Scientist: What surface does this minibinder cover on its target, a CBS domain-containing protein from Euteleostomi?

The target sequence is MSEMPKPAFMKKNLDELGIGTYHNIAFIHPDTPIIKALNIFVERRISALPVVDESGKVVDIYSKFDVINLAAEKTYNNLDITVTQALQHRSQYFEGVVKCSMLETLETIVDRIVKAEVHRLVVVNEADSIVGIISLSDILQALVLTPAGAKQKENESE

The 63-residue starting binder is SEEEREDRLERVYYLSKPFIEMAKRRGVDPEKVSRARSLRERVIREGDPDVSEVVAALMELFD

Predicted starting complex, target first:
């Protein structure tokens, strides 16, 4: 018999917890030049970009790890190649895009991150269209450093 | 408050273990894994309301 019931916060979904990034989400397309993706990594200080097709569906992810592998192969002399071209060699080491929805519980999301050994999940809707990103960093910072809004009764009413 | 402290400790207790285990499986520096595990054990044992050290150690596993 399990002696450790799951805490209530683990049973809440992303919408209820209010964690993750859901506005101004950076993404790219299969025909995006790699130089543009690299600029986004630097400007946004992010390490991975969802790749979205013409229908809005998440079809891949391009990361700083992919940049490192491309450079190591010395396949291209410049960075005006497309995301599709840059990813042609990746299938041997890529586990695929791991996704979730706003309605899944934190418990499920943590388990998925841990089992897939990824640092983030792409949040999608029922049409498989991107709506957000949830990372390990988001989970740790939001749940440990930010008091739950419902539990914080303001004595500083203004 | 005491309720906020208990809630925070509970969140650290349930979230930290799976991430530490993940880092170990991925071959993260054993010294970093050991430090994160030790800080977690200290926080749980002492009921420390300031869990910032544990969070920092956990973030470091995935830099």
């Amino acid at each position: 018999m399990s002696e450790m019931p799951k805490p209530a916060f683990m049973k809440k979904n992303l919408d209820e917890l209010g964690i993750g990034t859901y506005h101004n989400i950076a993404f790219i397309h299969p025909d995006t030049p790699i130089i543009k993706a690299l600029n986004i990594f630097v400007e946004r200080r992010i390490s991975a970009l969802p790749v979205v097709d013409e229908s809005g569906k998440v079809v891949d992810i391009y990361s700083k790890f992919d940049v490192i592998n491309l450079a190591a192969e010395k396949t291209y002399n410049n960075l005006d190649i497309t995301v599709t071209q840059a990813l042609q060699h990746r299938s041997q080491y890529f586990e695929g895009v791991v996704k979730c929805s706003m309605l899944e519980t934190l418990e499920t999301i943590v388990d998925r991150i841990v089992k897939a050994e990824v640092h983030r999940l792409v949040v999608v809707n029922e049409a498989d269209s991107i709506v957000g990103i949830i990372s390990l960093s988001d989970i740790l910072q939001a749940l440990v450093l930010t008091p739950a809004g419902a539990k914080q009764k303001e004595n500083e009413s203004e | 408050s005491e309720e906020e402290r208990e809630d925070r400790l509970e969140r650290v207790y349930y979230l930290s273990k799976p991430f530490i285990e993940m880092a170990k499986r991925r071959g993260v520096d054993p010294e970093k894994v050991s430090r994160a595990r030790s800080l977690r054990e200290r926080v749980i044992r002492e009921g420390d309301p300031d869990v910032s050290e544990v969070v920092a150690a956990l973030m470091e596993l995935f830099d």

Colleague: It covers a mostly hydrophobic patch of helices, including target F9, M10, V110, V114, L136, L140 and L143. Target loops border it, with M4 to P7 on one side and E117 and H119 on the other. The binder meets it with helices 1 and 3. All structures and binding effects here are inferred by computation, not measured. Each variant is built on and compared with the best design so far, the template.

Scientist: What does R11V in helix 1 do?

Colleague: Predicted affinity falls. R11 lies against target F9 and L143 and hydrogen-bonds to the L143 backbone. Valine lacks that reach and donor group, a plausible cause, though the variant cannot be placed reliably.

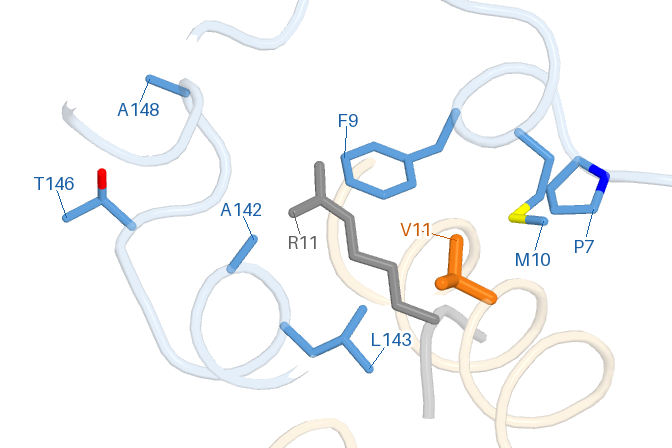
R11V near target F9 and L143, with the old side chain gray, the new one orange and target residues blue. In every panel, a dashed line is a polar contact in that particular model; only those that persist from model to model count as bonds in the text.

Scientist: And E10A, next door?

Colleague: It scores above the template and replaces it. Alanine touches target P7, as glutamate did. Binder V12 loses target V144, but binder Y14 gains target P5, K6 and a hydrogen bond to the M4 backbone. A small, neutral neighbor may let the tyrosine settle against this loop.

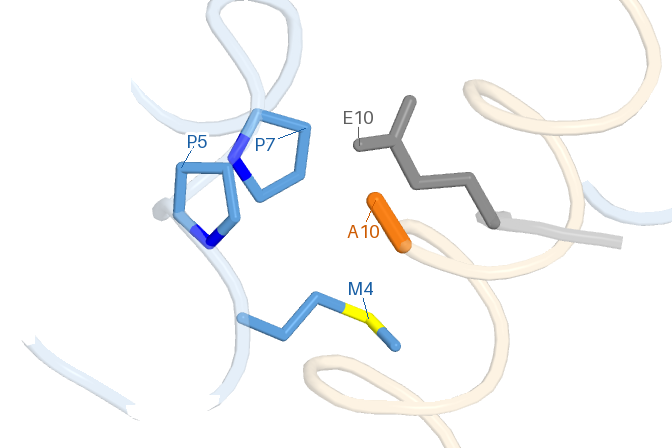
E10A beside target M4, P5 and P7.

Scientist: What about M22N in helix 1 with L58V in helix 3?

Colleague: The pair is predicted to bind far more weakly. In the template, M22 meets target V114 and E117, and L58 meets target L140. Shorter side chains could forfeit that packing, but there is no dependable structure, and neither substitution can be singled out.

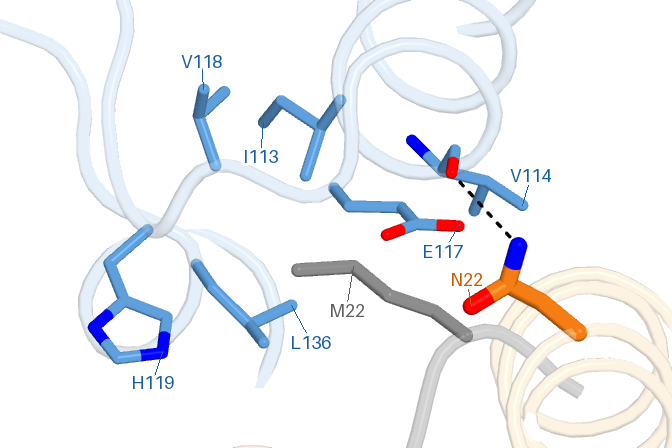
M22N among target I113, V114, E117 and L136.

Scientist: Suppose Y13G accompanies L58F.

Colleague: Predicted affinity falls steeply, and the binding geometry is uncertain. Glycine removes the ring resting on target M4 and may loosen helix 1, while phenylalanine may crowd target L140. Either could be responsible.

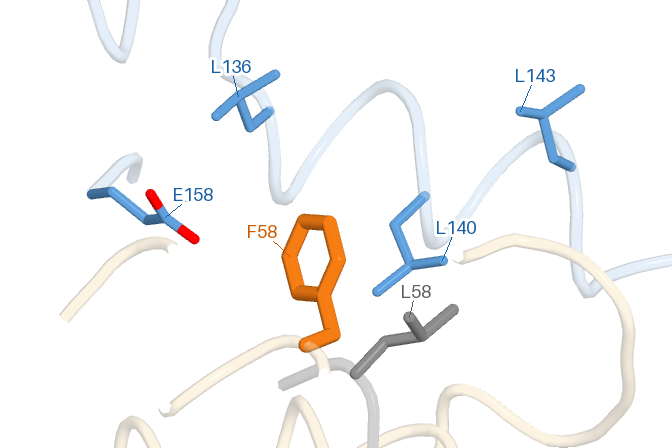
L58F with target L136, L140 and L143.

Scientist: How do L9Y and V12A fare in helix 1?

Colleague: The modelled interaction gets weaker. Tyrosine sits against target M4, which leucine only grazed, while alanine gives up valine's faint contact with target L143. Binder R11 and M22 gain contacts too, so the contacts don't readily explain the decline.

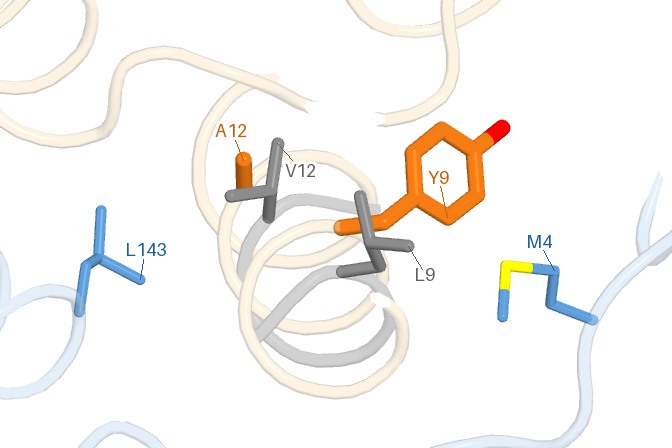
L9Y and V12A near target M4 and L143.

Scientist: What happens with Y14I?

Colleague: It scores below the template. Isoleucine keeps target M4 and P7 and adds M10, but loses P5, K6 and the hydrogen bond to M4. Binder A10 also leaves target P7. The broad tyrosine ring probably covers this loop better.

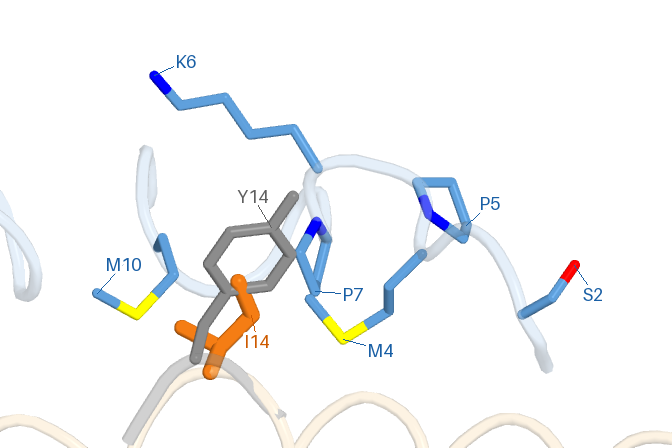
Y14I beside target M4 to P7 and M10.

Scientist: And a large ring, with V12W?

Colleague: Predicted binding is much weaker. Tryptophan only brushes target L143, as valine did, and binder V51 picks up target V144. The bulk may be hard to accommodate, but the contacts show no clear cause.

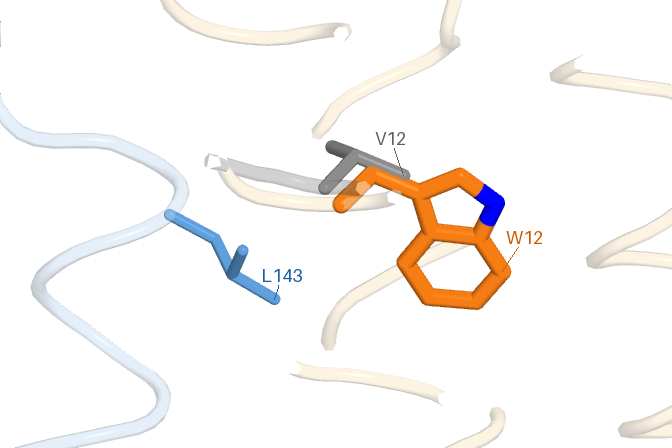
V12W next to target L143.

Scientist: What does R26Q do, late in helix 1?

Colleague: Predicted affinity rises, making this the template. Glutamine keeps arginine's hydrogen bonds to the target's E117 backbone and H119, although it packs less against H119, and binder M22 gains target I113. Those bonds apparently need neither arginine's length nor its charge.

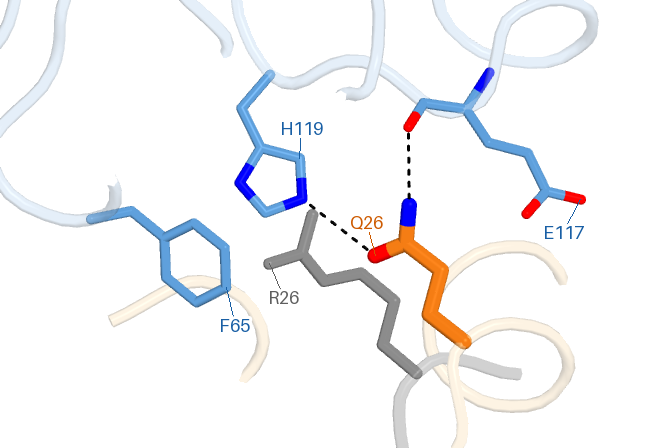
R26Q with target E117 and H119.

Scientist: How about R11K with M59E?

Colleague: That variant is predicted to bind more weakly. Lysine retains target F9 and L143 but loses P7 and arginine's hydrogen bonds, which in this template go to the backbone of target A142 and L145. In helix 3, glutamate keeps target L140 and trades S137 for a hydrogen bond to Q141. The lost backbone bonds may matter, though this pair alone cannot show it.

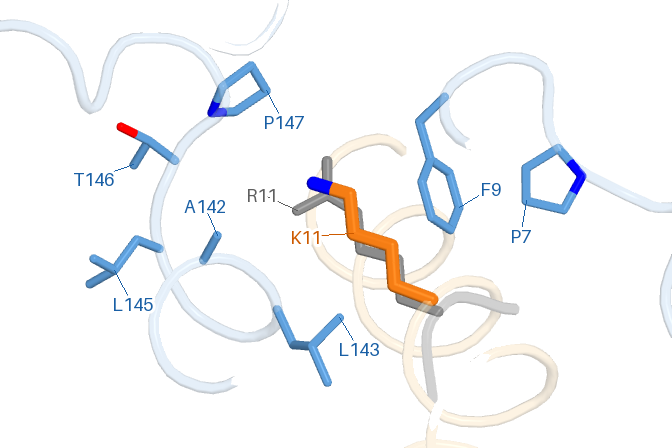
R11K near target P7, F9, A142, L143 and L145.

Scientist: And R8H with Y13L, both in helix 1?

Colleague: The modelled interaction gets stronger, and both join the template. Arginine only skimmed target L143 and V144, whereas histidine hydrogen-bonds to the L143 backbone. Leucine keeps target M4 while giving up E3. Binder V12 now rests on target L143, binder L9 leaves target M4, and binder Y14 exchanges its hydrogen bond for contact with target M10. The helix may sit more snugly, but the credit belongs to the pair.

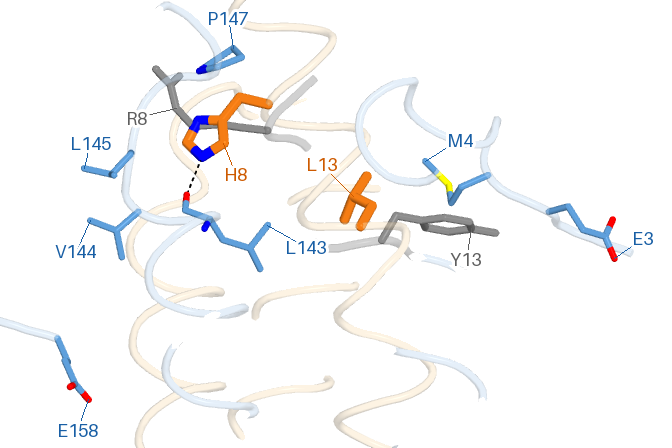
R8H and Y13L with target E3, M4, L143 and V144.

Scientist: What if R11Y and L13F bring in aromatic rings?

Colleague: The variant scores far below the template. Tyrosine keeps target P7 and F9 and adds L143, and phenylalanine stays on target M4. Among other shifts, binder V12 and V55 lose target L143, and binder Y14 loses target M10 while regaining its hydrogen bond. The rings may disturb their neighbors' packing.

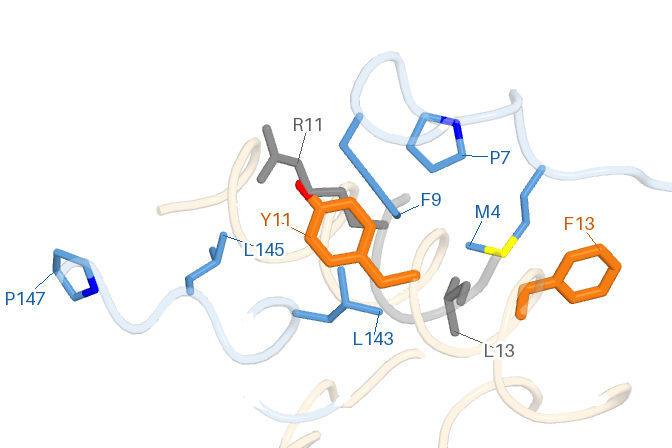
R11Y and L13F near target M4, P7, F9 and L143.

Scientist: What comes of K17P with Q26E?

Colleague: Predicted affinity drops sharply, with no trustworthy placement of the binder. K17 has no lasting target contact, but proline could kink helix 1. Glutamate cannot donate glutamine's hydrogen bonds and would bring negative charge near target E117. Both are plausible causes.

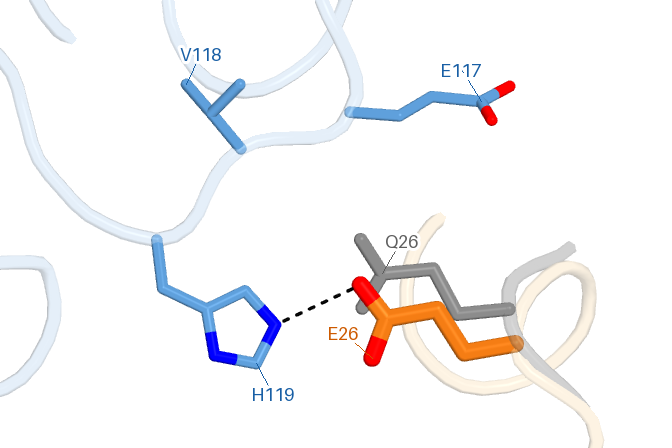
Q26E beside target E117, V118 and H119.

Scientist: And K17R with F62I?

Colleague: This is predicted to bind much more weakly. Position 17 still makes no steady contact. In helix 3, isoleucine keeps target L136 and adds L140, while binder M59 loses target Q141. Losing the aromatic ring is a reasonable suspect, but its effect isn't isolated.

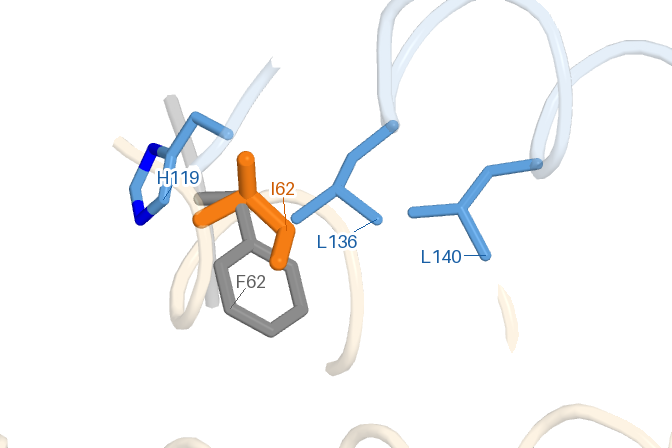
F62I with target H119, L136 and L140.

Scientist: What does M59E do alone?

Colleague: Predicted affinity is about unchanged, so the template keeps methionine. Glutamate loses target Q141 but still lies against L140, and binder Q26 gains packing with target E117. This tolerance points toward R11K in the earlier pair, although the template was different then.

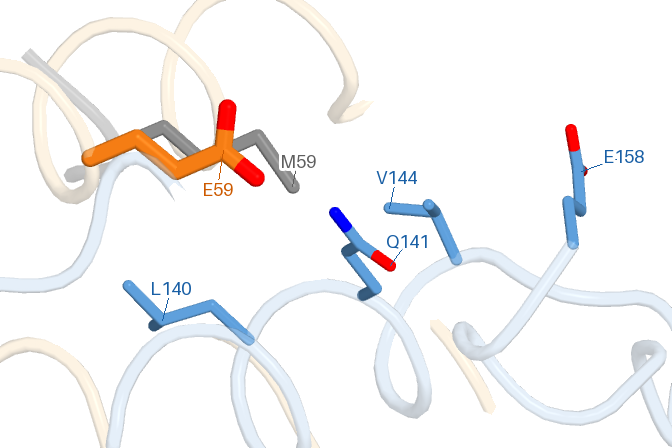
M59E near target L140 and Q141.

Scientist: How do M22T and R25A fare together?

Colleague: The modelled interaction gets far weaker, and no reliable arrangement emerges. M22 nestles among target I113, V114, E117 and L136. Binder R25 hydrogen-bonds to the target's V114 backbone and forms a salt bridge with E117. Threonine has less reach and alanine can make neither polar link, so both may contribute.

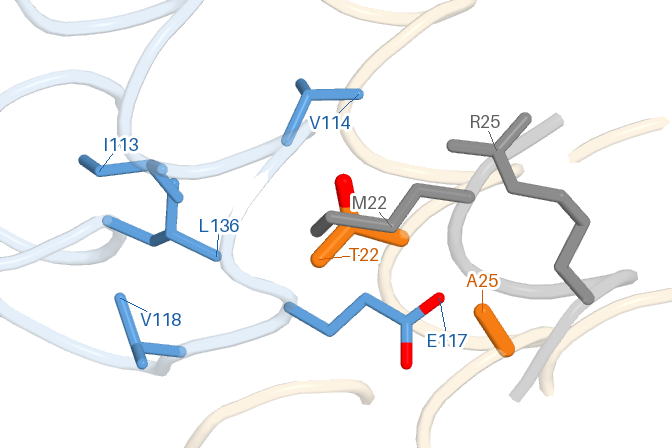
M22T and R25A among target I113, V114, E117 and L136.

Scientist: And M22I by itself?

Colleague: It scores far below the template. Isoleucine holds target V114 and L136 but misses I113 and E117. Despite gains elsewhere, binder L15 and F19 lose target V110, and F19 also loses target V114. Hydrophobicity alone seems insufficient here, and methionine's long, unbranched shape probably matters.

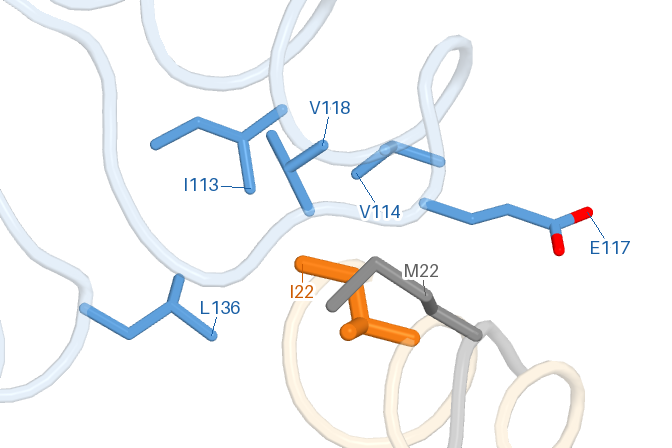
M22I with target I113, V114, E117 and L136.

Scientist: What about E4D and A10S, early in helix 1?

Colleague: They score about level with the template and aren't kept. Neither acid at binder position 4 holds onto the target. Serine grazes target P5 and P7 much as alanine grazes P7, consistent with a small residue sufficing there.

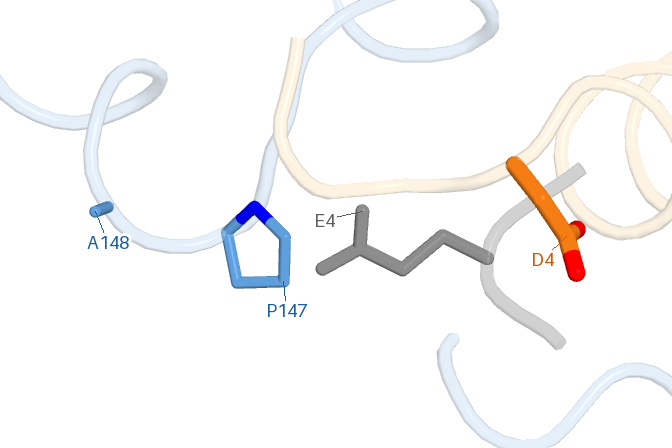
E4D with target P147 and A148.

Scientist: What happens with P18M, in the middle of that helix?

Colleague: Predicted affinity falls a long way. Proline only skims target V114, whereas methionine presses against V110 and V114. Binder H8 gains target P147, but binder M22 loses target E117. Proline may shape the helix in a way that matters more than the added contact.

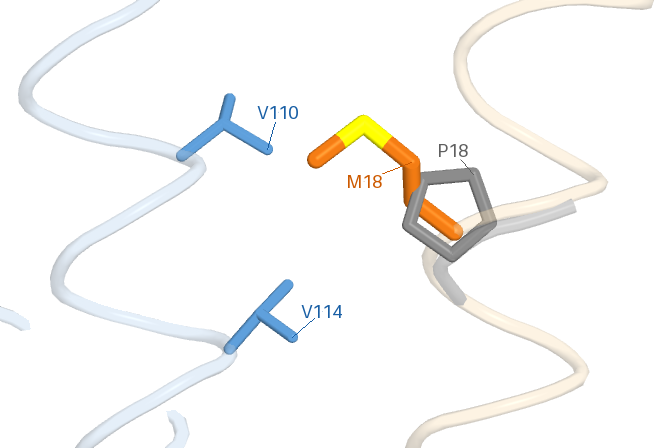
P18M beside target V110 and V114.

Scientist: Which design comes out best overall?

Colleague: The one carrying R8H, E10A, Y13L and R26Q. It is predicted to bind far more tightly than the start, with a confidently modelled interface.

Its sequence is SEEEREDHLARVLYLSKPFIEMAKRQGVDPEKVSRARSLRERVIREGDPDVSEVVAALMELFD

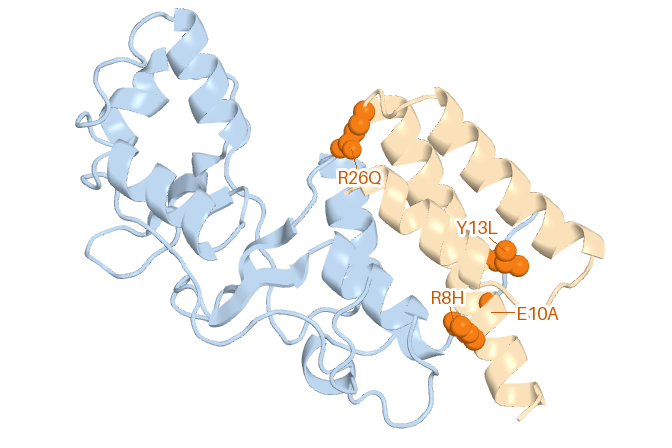
The whole final complex, with the target pale blue, the binder pale orange and side chains that differ from the start as orange spheres.

Scientist: So what does this target want from a binder?

Colleague: The predictions favor a closely fitted hydrophobic center. Binder L15, F19 and a long, flexible M22 cover the target's helical patch, while L58 and F62 meet target L140 and L136. L15 and F19 are never varied, so their role rests on contacts alone. Along the target's N-terminal loop, the favored binder residues are aromatic Y14, R11 and something small at position 10, with L13 favored in combination with H8.

At the edges, the predictions favor hydrogen bonding: binder H8 to the target's L143 backbone, positively charged R25 to target V114 and E117, and neutral Q26 to target E117 and H119. Binder position 59 tolerates glutamate. The predictions disfavor shortening or branching M22, tryptophan at 12, isoleucine at 14, methionine in place of P18 and, in every variant tried, replacing R11. Extra contacts at one position do not guarantee a higher predicted affinity.